# Editing a nanobody along the strands of a cupin barrel

The surface this nanobody covers is a short stretch of beta strands and neighboring loops on the target, Cupin 2 conserved barrel domain-containing protein. Nothing here is measured in a lab: structures and binding effects alike are computational predictions.

Target sequence: MMKVEPKQFGKLNGSLYSFEEVGDTLPMHDHSEGGVHVTFILSGSFRIHGGGWEMVSKAGAFIDWEPGQFHEFIALEPNSRCLNVLKNVLPIVEPFPPGA

Starting nanobody: EVQLVESGGGLVQPGGSLRLSCAASGRNFGTLSLAWFRQAPGQEREFVAGIDRSGLDFLYADSVRGRFTNSRDNSKNTLYLQMNSLRAEDTAVYYCAASLDPHLFDMFFNPSDAYWGQGTLVTVSS

Co-folded model of the target and the binder:
């Protein structure tokens, strides 16, 4: 059984995913709405599928997702956990010249 | 600079197995992301398998998923590719590649800045 718990880190929002059994799955999805996500592999290991590729990630790894990268997580060990955090995408702020 | 030398290619029957090695020298091996690519006659070079410098992320092309296993041994400065259940379409020259970029997706999508070996030929034929 896969369970999700919301987490908050100051102003950043995240989700802790707990995968009880081998084969428990977070279904295929992407992060298309301008948000930038990072996934930290906290325990166990995962097979992760995307468009034309497969990744195996072990505890200690992290994956920095681009918008539109579809992926699906499948637990390879019991009690695998990952933490997904929405990064704030800060605009590049440059001083405007006078008259700009 | 990084120098890469592949070995272990040869002739194998369909369904067989083969293990490729890539010996690295020049820079600290532990700082490199490492990958295998292959090129069949008349085809563009394609990504096969990669492993990041931490040894915790393993990236595979869908064409080899479940059949090929990438590994690294930092004590021997060596990258390995175990190829199982080989098929005729796996026939190619296999190249080792290394990058200082920590992101395996960069090697998958934009391999142009990698260091390359000379290649080893794998032929899968009855």

Numbering runs sequentially along each chain, without an antibody numbering scheme. The binder's L56, F58 and Y60 form backbone hydrogen bonds with the target's K58, V56 and E54, pairing like strands in a sheet. The binder's CDR3 loop lies over target W53, M55 and W65.

Each trial edits the best design so far, called the parent, and is compared with it. All edits are in the binder.

## Trial 1: F58H and F108H

What do histidines do in place of two phenylalanines, in CDR2 and CDR3?

Result: The variant is predicted to bind much more weakly. In the parent, F58 lies against target V56 and K58, and F108 against target W53. The variant has no reliable pose. More polar rings may suit these surfaces poorly, but the two effects cannot be separated.

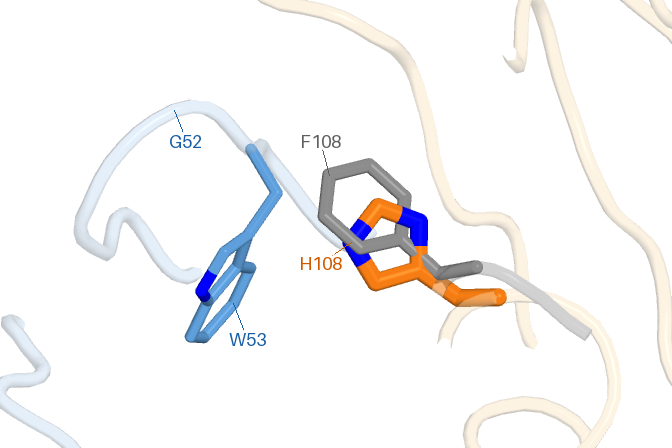
F108H beside target G52 and W53, overlaid on the parent's pose, with the old side chain gray, the new one orange and target residues blue. Throughout, dashed lines are the polar contacts of just the one model drawn; the description keeps to bonds found in a majority of the models.

## Trial 2: L56D

How does an acidic residue fare at this CDR2 position?

Result: Predicted affinity is far lower. The parent's L56 rests on target K58, G60 and A61, while the aspartate variant cannot be placed with confidence. Despite the nearby lysine, a charge probably substitutes poorly for nonpolar contact.

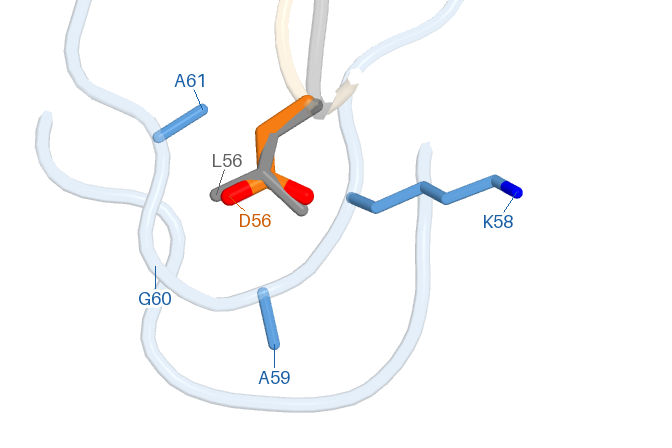
L56D overlaid on the parent's pose, near target K58, A59, G60 and A61.

## Trial 3: L56S

What about a small, uncharged side chain?

Result: This edit is also computed to be strongly unfavorable, and the binding mode is uncertain. Serine likely covers too little of the patch at target G60 and A61, so charge is not the only concern here.

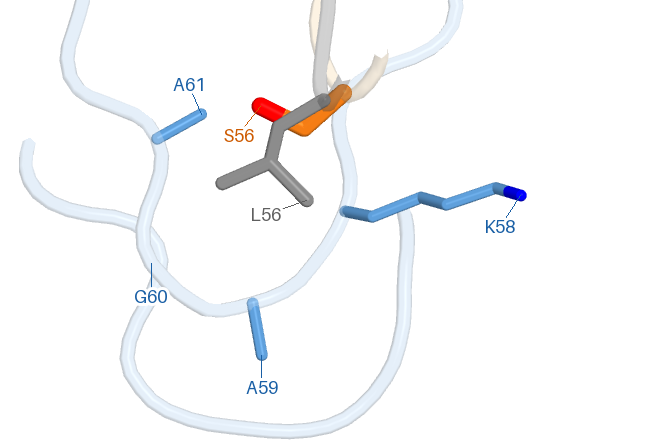
L56S overlaid on the parent's pose, with target K58 through A61.

## Trial 4: F105W

What follows from enlarging this CDR3 ring?

Result: The design is predicted to bind far worse. F105 sits against target W53, M55 and W65, but no dependable pose emerges with tryptophan. Its double ring may be too bulky for this hydrophobic cluster.

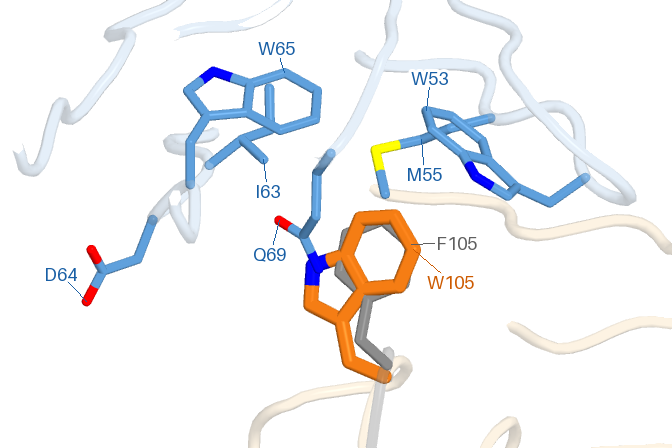
F105W among target W53, M55, I63, D64, W65 and Q69.

## Trial 5: L59A

How does trimming this CDR2 leucine affect binding?

Result: Predicted affinity drops sharply. L59 presses against target W53 and M55, and the alanine variant has no well-defined placement. A lone methyl group probably cannot reach across both.

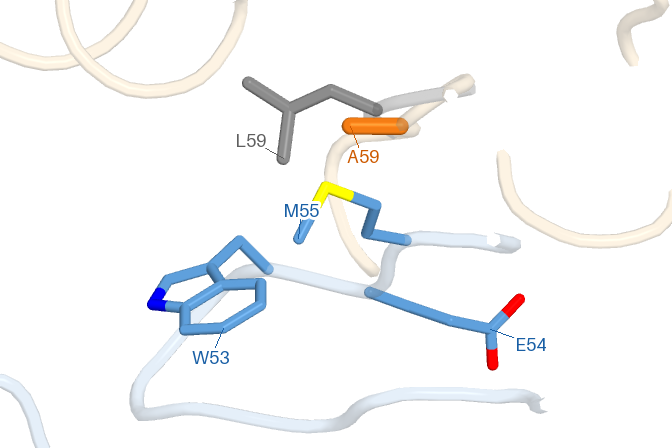
L59A next to target W53, E54 and M55.

## Trial 6: F58S and L59I

What happens with serine and isoleucine side by side in CDR2?

Result: The pair is computed to be highly unfavorable, leaving the pose unresolved. Serine removes the ring beside target V56 and K58, and isoleucine branches closer to the backbone than the leucine facing target W53 and M55. Either could be responsible.

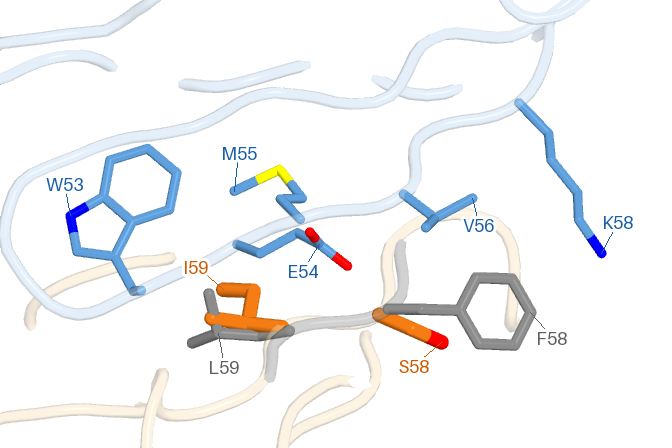
F58S and L59I with target W53, E54, M55, V56 and K58.

## Trial 7: F108L

What if this CDR3 residue stays hydrophobic without its ring?

Result: The nanobody is predicted to bind much more weakly, with no trustworthy model of the complex. F108 leans on target W53, and leucine may be a poor replacement for a flat aromatic face against tryptophan.

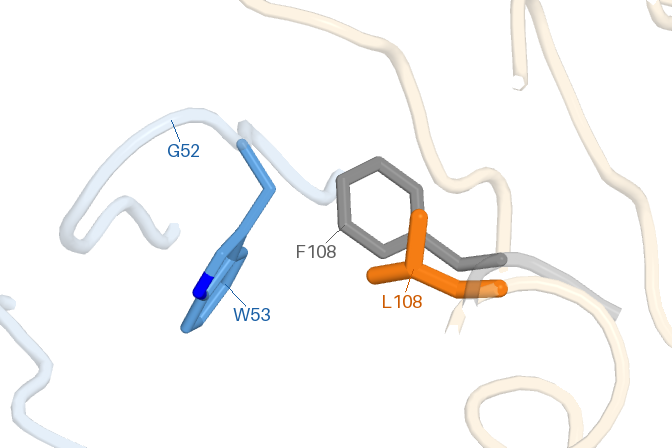
F108L beside target G52 and W53.

## Trial 8: L56W

How does a large aromatic do at position 56?

Result: Predicted affinity is much lower, and the pose is unreliable. Tryptophan offers ample nonpolar surface, but may not fit where leucine meets target K58, G60 and A61.

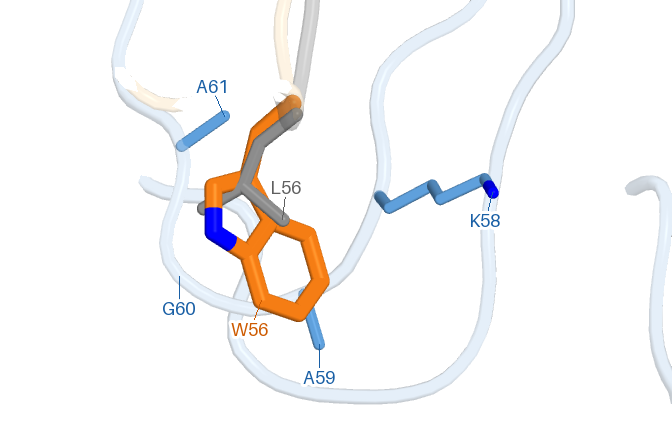
L56W overlaid on the parent's pose, alongside target K58 through A61.

## Trial 9: H103N

What does swapping one polar CDR3 residue for another do?

Result: The variant is predicted to bind more tightly and becomes the parent. H103 has no consistent contact with the target, whereas N103 grazes target D64 and E66. Binder F105 also gains contact with target Q69. The smaller side chain may let the loop settle closer, though such light contacts are only a partial explanation.

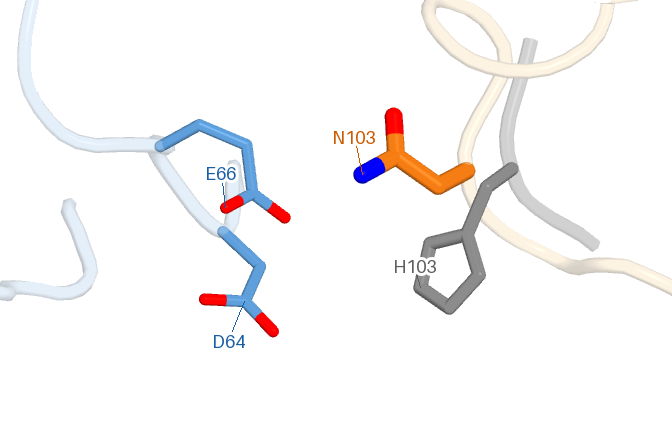
H103N near target D64 and E66.

## Trial 10: P102K

What comes of replacing this CDR3 proline with lysine?

Result: The edit is computed to be strongly unfavorable, and the variant's position on the target is unclear. P102 makes no lasting target contact in this parent, so contacts do not explain the loss. Proline's rigid backbone may help shape the loop.

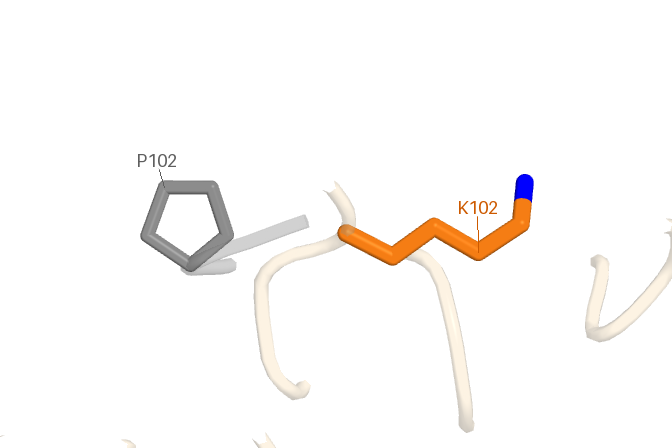
P102K overlaid on the parent's pose, with no target residue close enough to draw.

## Trial 11: L56F

How does a single aromatic ring compare with leucine here?

Result: It is predicted to bind far worse, again without a convincing pose. With polar and aromatic replacements all losing, the patch at target K58, G60 and A61 seems to select for leucine's shape as well as its nonpolar character.

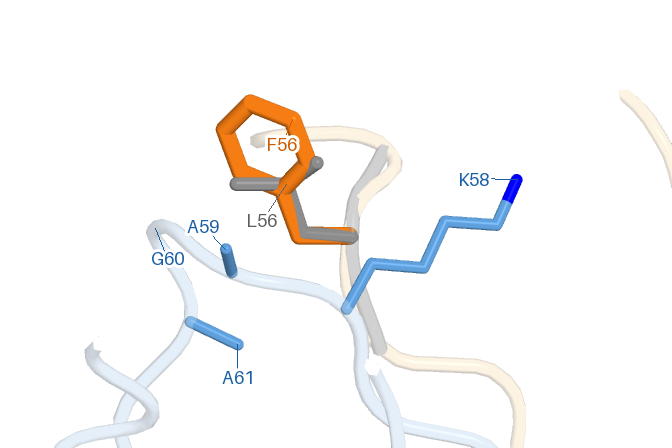
L56F facing target K58, A59, G60 and A61.

## Trial 12: F105L and F109Y

What happens when CDR3 loses a ring at one position and gains a hydroxyl at another?

Result: Predicted affinity is higher, and both edits carry forward. L105 keeps the contacts with target W53, M55 and W65, exchanging Q69 for I63. Where F109 only brushes target W53 and Q69, Y109 hydrogen-bonds to W53 and rests against Q69.

Elsewhere, binder D57 gains contact with target M55 and binder F108 with target G52, while binder F58 loses its packing against target V56. A snugger fit and the new hydrogen bond may both help, but neither edit is tested alone.

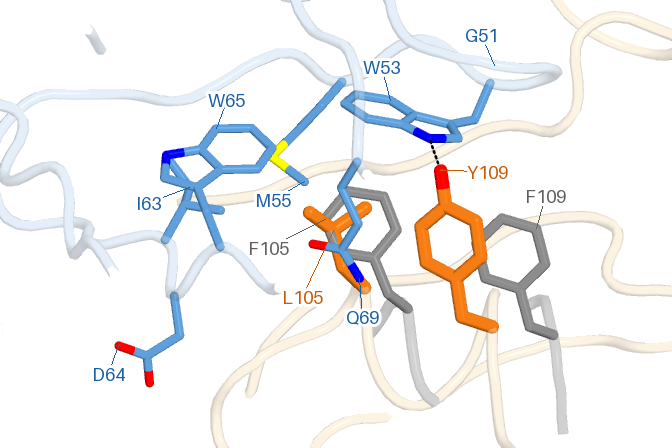
F105L and F109Y amid target G51, W53, M55, I63, D64, W65 and Q69.

## Trial 13: P102K

How does this lysine fare in the updated CDR3?

Result: The variant is predicted to bind more weakly. In this parent P102 touches target F62, while K102 finds no stable partner. Binder N103 also loses a hydrogen bond to the backbone of target D64, although binder F58 regains its packing on target V56. Both lysine trials fit the idea that proline holds the loop in shape.

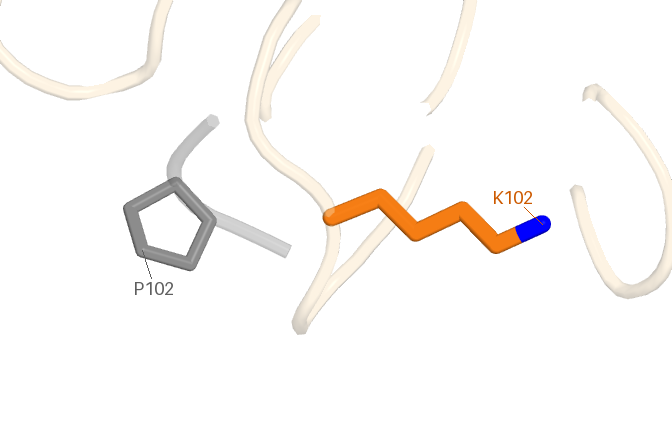
P102K with the parent overlaid on the new pose, and no target residue near enough to show.

## Trial 14: L59F and Y109D

What is the effect of an aromatic in CDR2 together with an acid in CDR3?

Result: Predicted affinity is far lower, and no clear pose is found. Phenylalanine may crowd target W53 and M55, while aspartate removes the tyrosine that engages target W53 and Q69. Their shares of the loss are unknown.

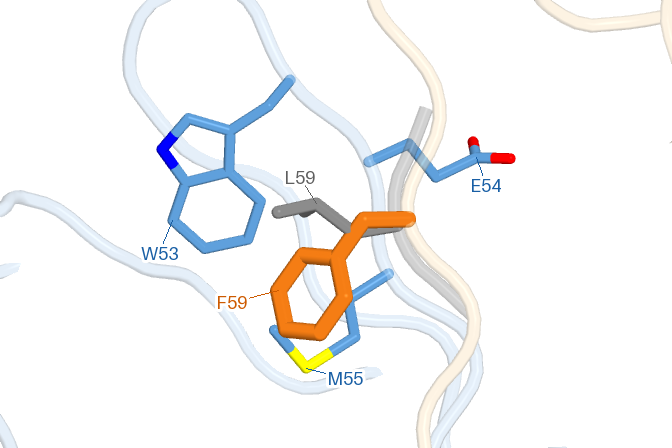
L59F overlaid on the parent's pose, by target W53, E54 and M55.

## Trial 15: F58L

What does leucine do in place of this CDR2 phenylalanine?

Result: The design is predicted to bind better and takes over as parent. Both residues make the same backbone hydrogen bond with target V56, so contacts do not account for the gain. The ring no longer packs against that valine in the parent, and a smaller nonpolar side chain may simply be easier to accommodate.

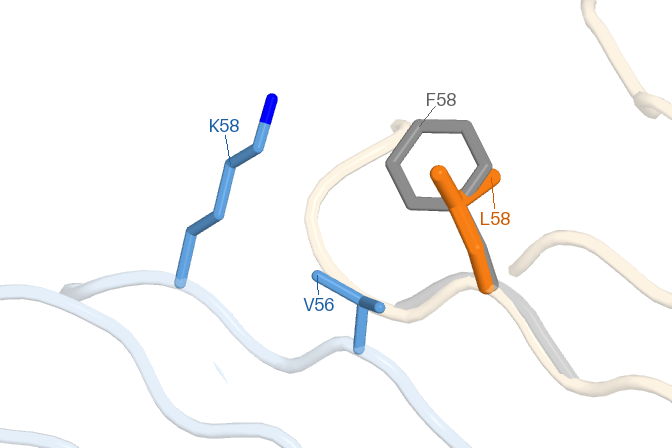
F58L beside target V56 and K58.

## Trial 16: L59V and L105M

How do valine and methionine compare with these two leucines?

Result: Together they are computed to be strongly unfavorable. V59 still touches target W53 and M55. M105 keeps those two as well but loses target I63 and W65, and binder F108 loses target G52. A less completely filled hydrophobic cluster is a plausible cause, though valine's shorter reach could also matter.

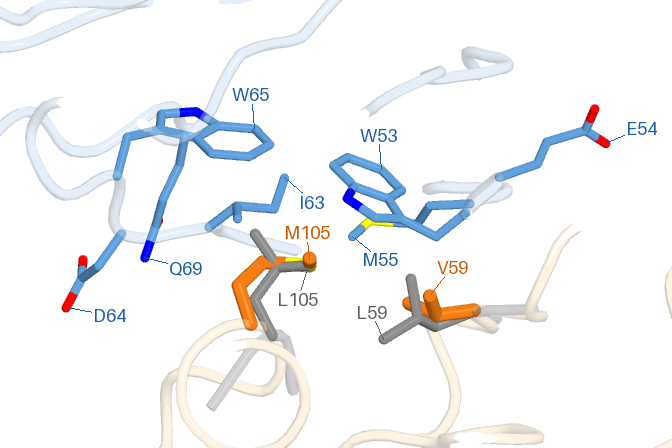
L59V and L105M with target W53, E54, M55, I63, D64, W65 and Q69.

## The final design

The best design comes from trial 15 and carries F58L, H103N, F105L and F109Y. It is predicted to bind much more tightly than the starting nanobody, and its interface is modelled with confidence.

Final nanobody: EVQLVESGGGLVQPGGSLRLSCAASGRNFGTLSLAWFRQAPGQEREFVAGIDRSGLDLLYADSVRGRFTNSRDNSKNTLYLQMNSLRAEDTAVYYCAASLDPNLLDMFYNPSDAYWGQGTLVTVSS

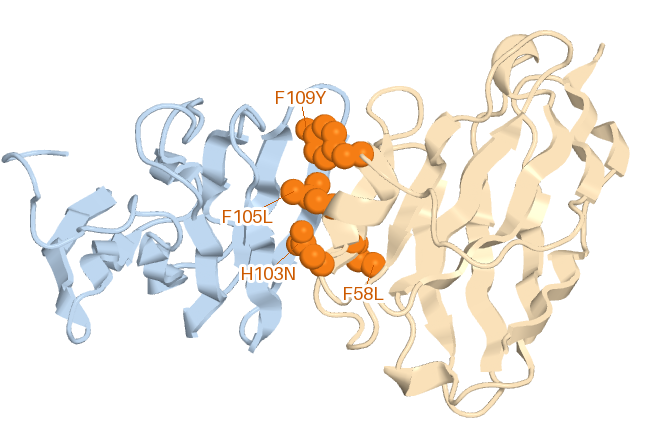
The whole final complex, with the target pale blue, the binder pale orange and side chains that differ from the start as orange spheres.

## What this target wants from a binder

The predictions favor a binder that pairs with the target's strand, through backbone hydrogen bonds from binder L56, L58, Y60 and D62. Binder D57 adds a hydrogen bond to target S57, and binder R65 a salt bridge to target E54. Of these, only positions 56 and 58 are varied, and leucine does best at both.

They also favor close nonpolar packing around target W53, M55, I63 and W65, supplied by binder L59, L105 and F108, with Y109 adding a hydrogen bond to W53. The evidence for L105 and Y109 applies to the pair. Nearby, the preferred binder residues are proline at 102, against target F62, and asparagine at 103, reaching target D64.

The predictions argue against polar or aromatic side chains at binder position 56, alanine at 59, lysine at 102, tryptophan at 105 and leucine at 108. On this surface, the right shape appears to count for more than extra hydrophobic bulk.